The target was a cation transporter from Bacteroidaceae, of which the sequence used may be a single domain. Its binding site was largely helical, with many aliphatic side chains and several acidic and polar ones.

Target sequence: MSTEINNIILTSTISETISILQSGGANACCNSIDKATGLILDLKVENEVSADDIISVISDLRIVSSMIKKLAPQEEGGEQ

Starting 81-residue minibinder: MDEEKRERILRQLKEGQDKAEELMEEYEGSPLYIILLMFYILFRALRRLFILFPGIEPDEMEDIVEGPVELYNKFYDRNFS

The two are predicted to dock like this:
């Protein structure tokens, strides 16, 4: 049921943010997260960082990536 | 020396983290809350990454934060400025 007559104004603020994400912001952010994750994996051989700290950072990055994908689903390439 | 760039990037992330947290408190219950939470977690995670791994080159730090910072600034300007 898509009855959008009521409270449409309340959702327009979110639509503006989603538009920014869909115009390339989500991809840019996810690319940055991928780079950050790659650095953690490459640098974890250095033995000055605890596993708990590494897991905490990776967990947060994965949470953000998931939130971005839910807010602005993006598909690259051909039609599905 | 690129230490000044590193400190500038860390300051940017801290400022974004603190502002997002402040706005989360103000906008609890708003649809904007989840987006602010997203930025808060993102800036906290990136800042912590750079603190935990001080060997990351500042140019690489800048490359990583560029997208998130630009996205946050557009979001902020659209909704709060």
């Amino acid at each position: 049921m898509s009855t959008e007559i009521n409270n449409i104004i309340l959702t327009s603020t979110i639509s503006e943010t989603i538009s920014i994400l869909q115009s390339g912001g989500a991809n840019a952010c996810c690319n940055s997260i991928d780079k950050a994750t790659g650095l953690i994996l490459d640098l974890k051989v250095e033995n000055e960082v605890s596993a708990d700290d590494i897991i905490s950072v990776i967990s947060d990055l994965r949470i953000v990536s998931s939130m971005i994908k839910k807010l602005a689903p993006q598909e690259e390439g051909g039609e599905q | 020396m690129d230490e000044e760039k590193r400190e500038r990037i860390l300051r940017q992330l801290k400022e974004g983290q603190d502002k997002a947290e402040e706005l989360m408190e103000e906008y609890e219950g708003s649809p904007l809350y989840i987006i602010l939470l997203m930025f808060y977690i993102l800036f906290r995670a990136l800042r912590r990454l750079f603190i935990l791994f001080p060997g990351i080159e500042p140019d690489e730090m800048e490359d990583i934060v560029e997208g998130p910072v630009e996205l946050y600034n557009k979001f902020y300007d659209r909704n709060f400025s």

The binder met the site mainly through its second and third helices and the loop between them. All structures and outcomes described here were computed rather than measured. A script chose the substitutions, and each variant was built on, and compared with, the current lead. Residues belong to the binder unless assigned to the target.

## Variant 1

L32V+L37D+L49F+F53W ranked about the same as the starting design. Phe49 reached further, to target Leu43 and Val57, and Trp53 hydrogen-bonded to target Glu46. However, Asp37 scarcely met target Met67, and Ile56 lost its packing, so gains and losses may have cancelled. The starting design remained the lead.

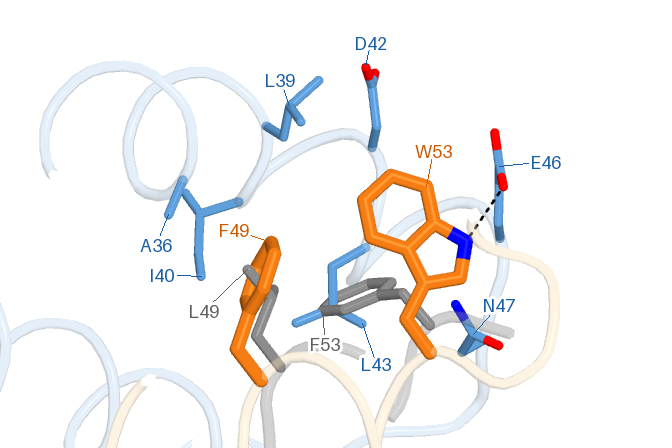
F53W and L49F near target Ile40, Leu43 and Glu46, with old side chains gray, new ones orange and target residues blue. These views use one predicted model apiece and draw its polar contacts as dashes; the discussion ignores those that don't recur across predictions.

## Variant 2

R44H+A45F+P68W+L71Y ranked far worse and was discarded. The binder could not be placed reliably, so no new contacts explained the result. Removing the Arg44 salt bridge to target Asp60 while enlarging three interface residues may have prevented a close fit.

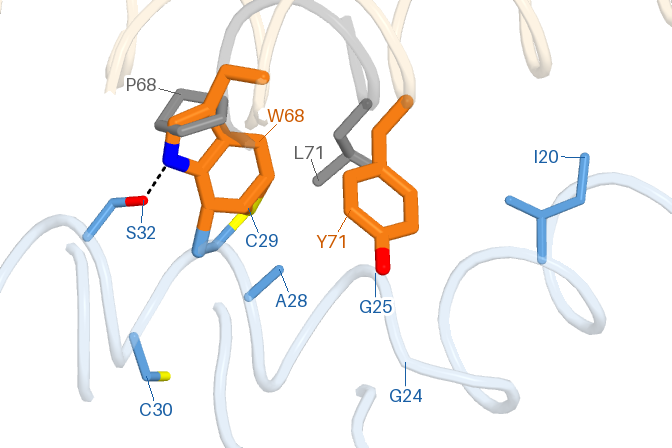
L71Y and P68W beside target Gly25, Cys29 and Ser32.

## Variant 3

With I41Y+F75V, predicted affinity was higher. Ile41 had lain against target Asp60 and Val64, whereas Tyr41 covered target Asp60 and Ile63. The smaller Val75 kept phenylalanine's contact with target Thr17. Either change in shape could have improved the fit, and both were carried forward.

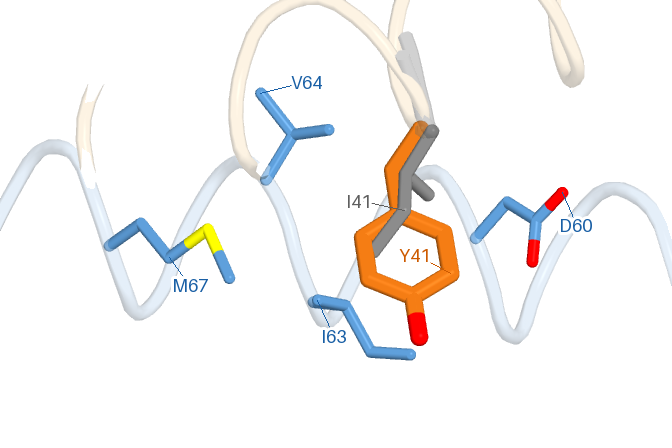
I41Y among target Asp60, Ile63, Val64 and Met67.

## Variant 4

The predicted effect of M1S+L37Q+K74Q+R78L was positive. Arg78 had formed a salt bridge with target Glu16; Leu78 instead rested against target Thr13, Glu16 and Thr17, suggesting that their nonpolar atoms suited an aliphatic partner. Gln37 and Gln74 preserved contacts with target Met67 and Ile20, respectively, and position 1 stayed outside the interface. No substitution was isolated, and all four entered the current lead.

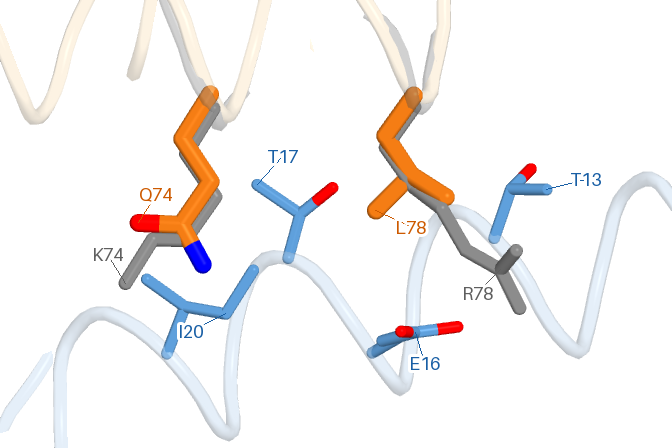
R78L and K74Q near target Thr13, Glu16, Thr17 and Ile20.

## Variant 5

L49I+L52H+L71R+L78I gave much lower predicted affinity and was dropped. His52 largely lost leucine's packing against target Val49 and Asp53. Arg71 lost target Leu21, Ile49 moved off target Ala36, and Ile78 exchanged target Thr17 for Ile20. Polar groups in place of two packed leucines were a plausible cause.

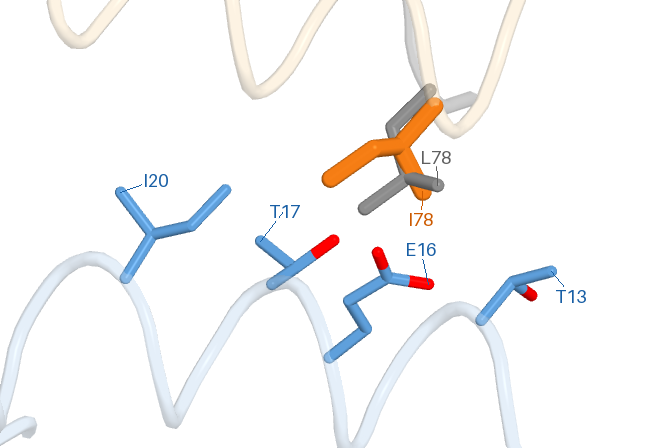
L78I beside target Thr13, Glu16, Thr17 and Ile20.

## Variant 6

L42E+L49K ranked far worse, leaving the current lead in place. Glu42 still touched target Cys29 and Val64, and Lys49 still touched target Ala36 and Ile40. Both charges therefore sat among nonpolar neighbors, where the cost of shedding water probably went uncompensated.

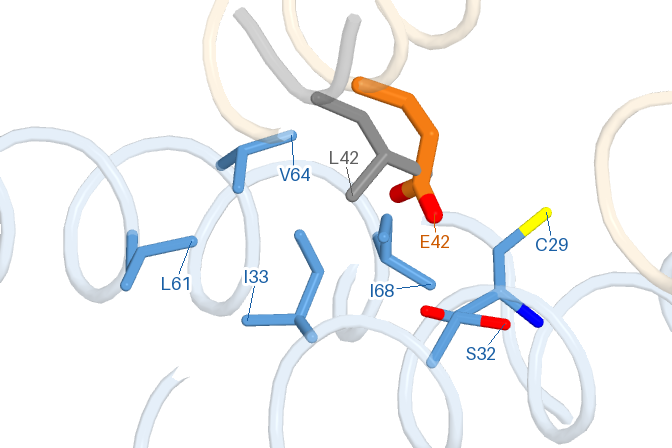
L42E among target Cys29, Ile33 and Val64.

## Variant 7

Y41I+E60Y+Q74A+L78K had a negative predicted effect and was not kept. Lys78 restored a salt bridge to target Glu16 but gave up target Thr13 and Thr17. Ala74 hardly reached target Ile20, and Tyr60 lost target Leu39, while Ile41 returned to its original partners. The ion pair apparently did not repay the lost packing.

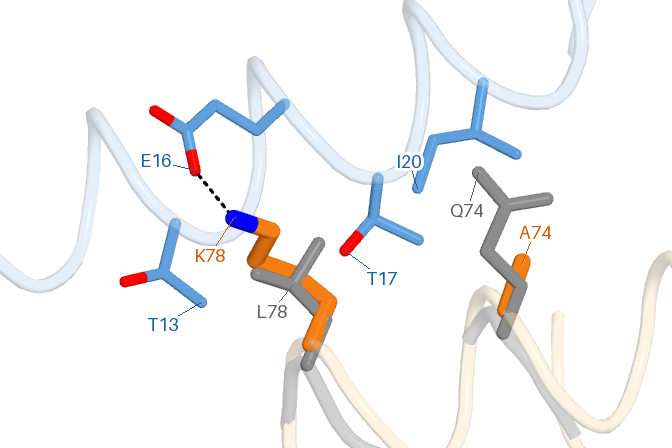
L78K and Q74A near target Glu16, Thr17 and Ile20.

## Variant 8

I35L+L78I left predicted affinity essentially unchanged, and the current lead stood. Leu35 retained target Leu21 and Leu71, while Ile78 kept target Thr13 and Glu16 but not Thr17. These swaps between isomers seemed tolerated, which made L78I an unlikely main cause of the decline in variant 5.

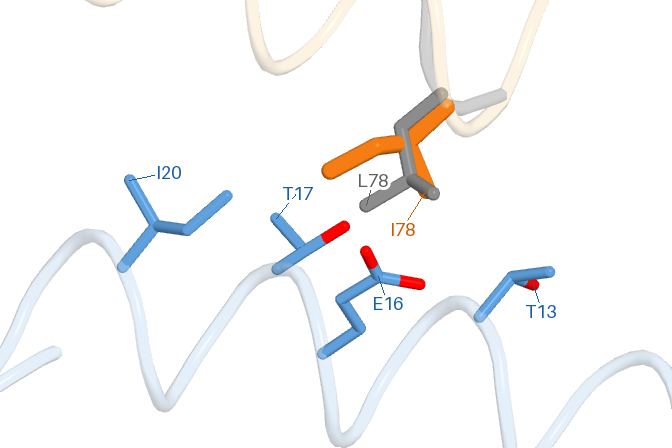
L78I near target Thr13, Glu16 and Thr17.

## Variant 9

For L46V+L49F+F53L+E60I, the predicted effect was strongly negative. Phe49 added target Leu39 and Val57, but Leu53 lost target Val49 and Val46 lost a marginal contact with target Ala36. Ile60 and Ile64 also drew away from target Leu39. Packing around the binder's loop may have loosened overall, and the variant was set aside.

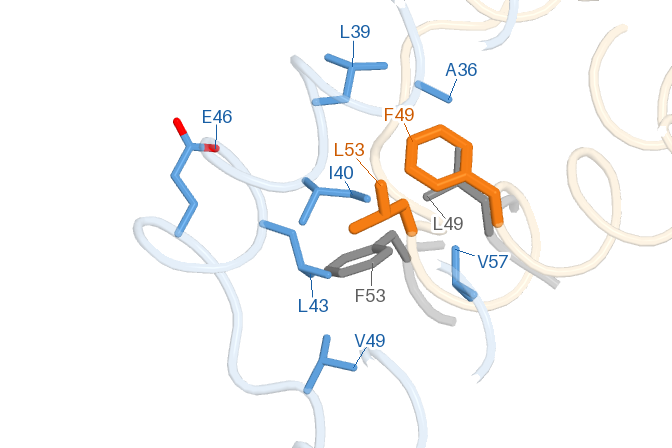
L49F and F53L among target Ala36, Leu39, Leu43 and Val49.

## Variant 10

L32M+Q37I+Y41N+V75S ranked far worse and was rejected. Met32 and Ile37 kept the existing partners, while Asn41 shifted from target Ile63 to Met67. Ser75 only grazed target Thr17, which Leu78 also lost. Reduced nonpolar cover of that threonine may have contributed.

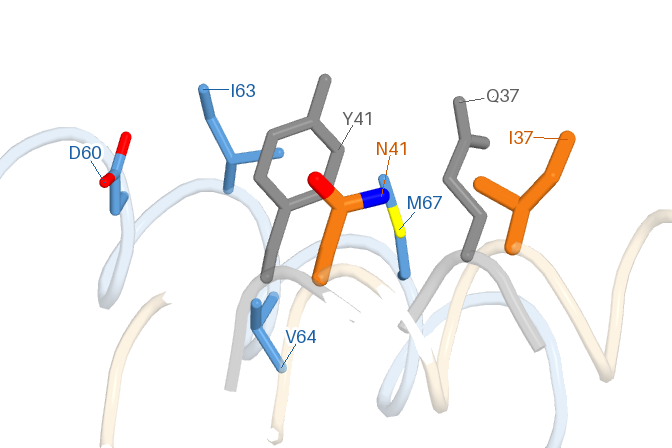
Y41N and Q37I beside target Ile63 and Met67.

## Variant 11

I35V+Q37E+R48K+F53L ranked level with the current lead and did not replace it. Lys48 reproduced arginine's hydrogen bond to target Ser56 and salt bridge to target Asp60, suggesting that either cation served. Val35 and Glu37 retained the earlier contacts, and Leu53 held target Leu43 while trading target Val49 for Leu39.

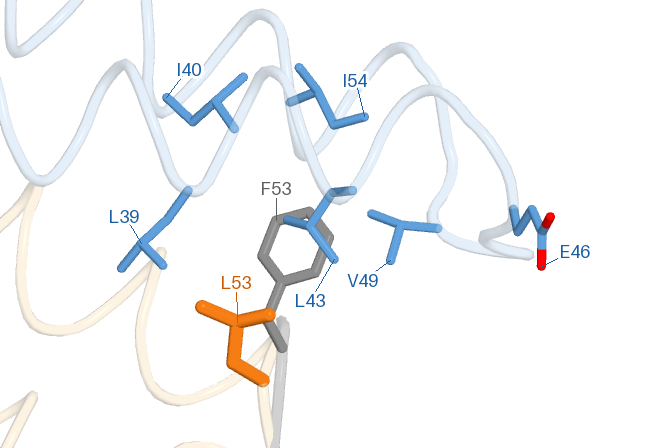
F53L near target Leu39, Leu43 and Val49.

## Variant 12

The predicted effect of Y41A+F53D was neutral, so the current lead was retained. Ala41 touched target Met67 instead of Ile63. The binder's Asp53 lost target Val49 but kept target Leu43 and hydrogen-bonded to the backbone of target Lys44. Neither aromatic ring appeared essential, although the new contacts may have offset their removal.

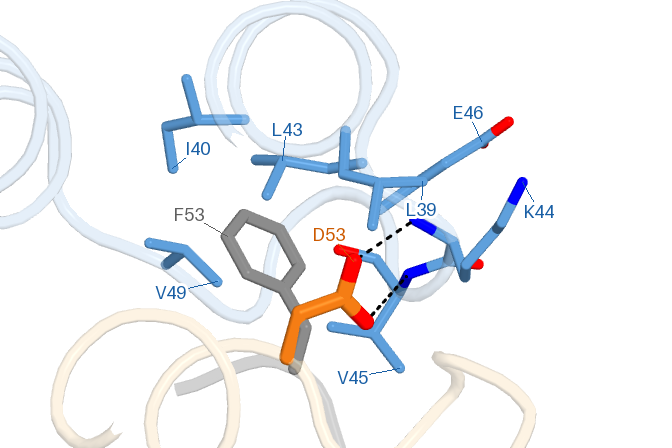
F53D beside target Leu43, Lys44 and Val45.

## Variant 13

Predicted affinity was much lower with Q37M+L42V, which was discarded. Met37 still met target Met67, but the shorter Val42 kept only target Val64 and lost target Cys29. Nearby Met38, Tyr41 and Ala45 also lost partners. Position 42 seemed to need reach as well as hydrophobicity, though Q37M could have shared the cost.

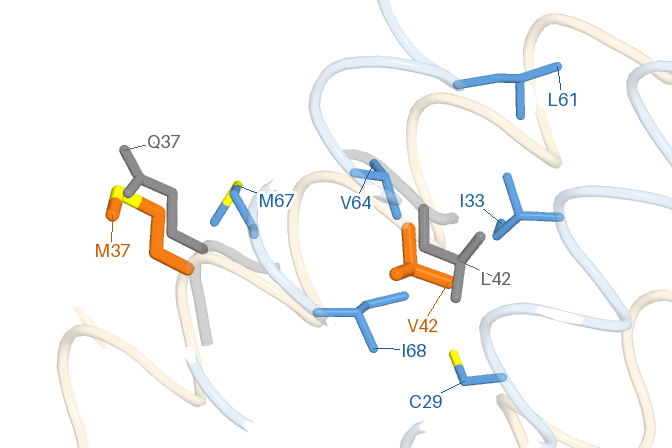
L42V and Q37M among target Cys29, Val64 and Met67.

## Variant 14

L32F+I34E+Y41I+E60Y made no appreciable difference to the ranking and was not adopted. Phe32 added target Thr13, whereas Glu34 retained little contact with target Leu71. Ile41 exchanged target Ile63 for Asp60 and Val64, and Tyr60 kept target Leu39. Tolerance of Y41I and E60Y here pointed tentatively to positions 74 and 78 as the source of the loss in variant 7.

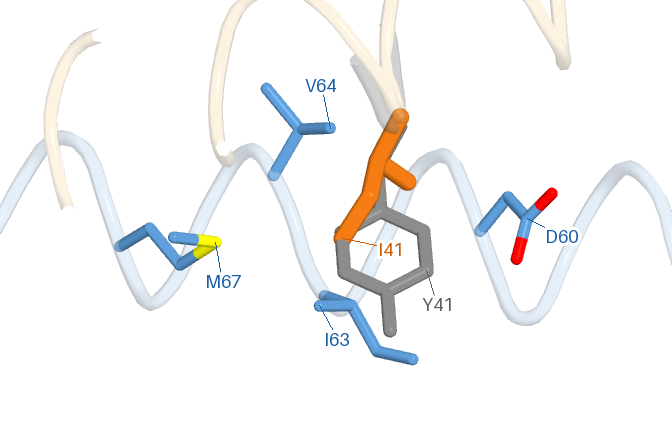
Y41I near target Asp60, Ile63 and Val64.

## Variant 15

Y41L+P68T ranked worse and was dropped. Leu41 preserved the contact with target Ile63. Thr68 replaced proline's packing against target Ser32 with a hydrogen bond, and Ile64 stopped packing against that serine. The new bond may have been worth less than the close fit it displaced.

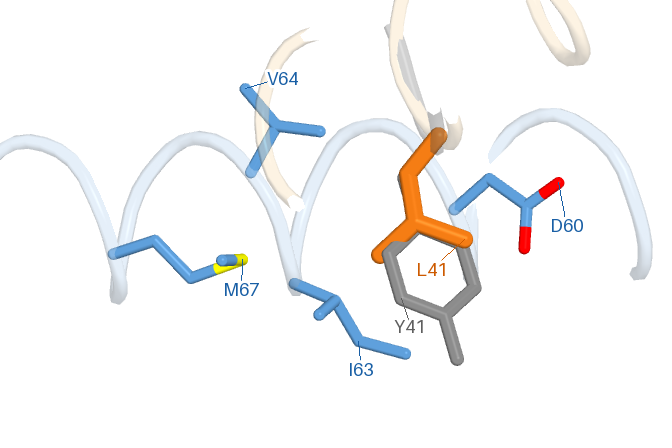
Y41L beside target Asp60, Ile63 and Met67.

## Variant 16

A45N+E60M+L71F+Q74W lowered predicted affinity and was not carried forward. Phe71 added target Ile20 and Cys29, and Met60 and Trp74 kept the existing partners. Asn45 reached target Asp60, whose salt bridge with Arg44 disappeared. Crowding at the former alanine may have outweighed the extra aromatic packing.

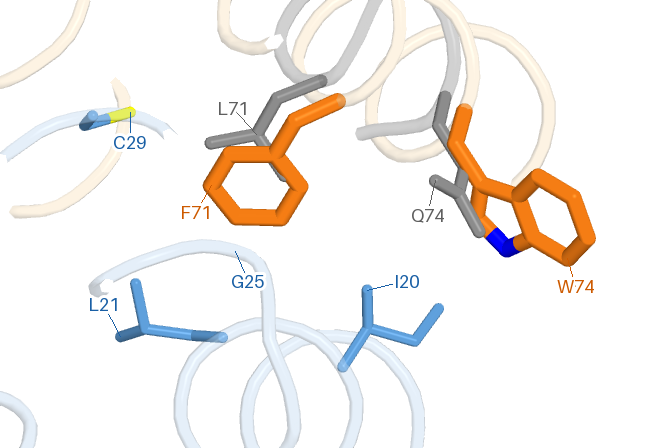
L71F and Q74W near target Ile20, Leu21, Gly25 and Cys29.

## Variant 17

Y41E+L42I+L78F+N79Q ranked far worse and was rejected. Ile42 exchanged target Cys29 for Ile68, and Phe78 left target Thr13 and Thr17 for Ile20. Glu41 moved from target Ile63 to Met67, while Gln79 preserved the hydrogen bond to target Thr17. Altered packing at the two former leucines, or repulsion between Glu41 and target Asp60, could have been responsible.

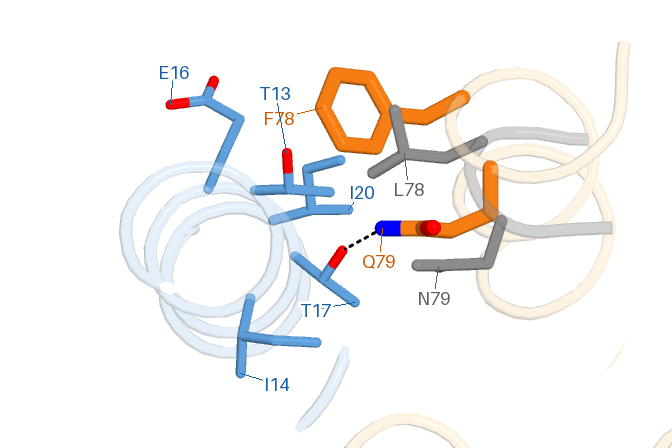
L78F and N79Q beside target Thr13, Glu16, Thr17 and Ile20.

## Final design and target preferences

Variant 4 was the best design overall. It carried M1S+L37Q+I41Y+K74Q+F75V+R78L, ranked far better than the start and had a confidently predicted interface.

Final sequence: SDEEKRERILRQLKEGQDKAEELMEEYEGSPLYIILQMFYYLFRALRRLFILFPGIEPDEMEDIVEGPVELYNQVYDLNFS

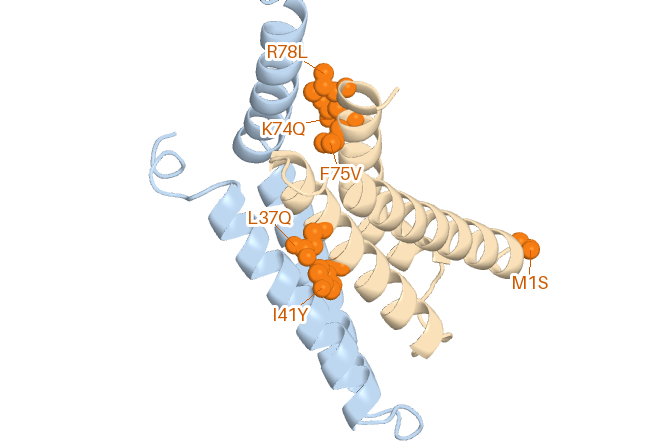
The final complex, with the target pale blue, the binder pale orange and side chains differing from the start as orange spheres.

The predictions favored a hydrophobic interface built around Leu42, against target Cys29 and Val64; Leu49, against target Ala36 and Ile40; and Leu71, against target Leu21 and Gly25. Every variant replacing the binder's Leu42 or Leu71 ranked worse or far worse, whereas phenylalanine at position 49 was tolerated in one of two settings. Because substitutions always came in groups, these assignments remained inferences.

Around this center, the favored designs had leucine or isoleucine at position 78 and a nonpolar residue at 75, facing the target's Thr13 to Thr17 stretch. They presented Arg44 and a cation at position 48 to target Asp60, and retained Leu52 and the compact Ala45 and Pro68. Positions 37, 41 and 53 accepted quite different side chains in some combinations. The predictions argued against placing charges in the hydrophobic center, shortening or reshaping Leu42, enlarging Ala45, and giving up close packing to gain a single salt bridge or hydrogen bond at position 78 or 68.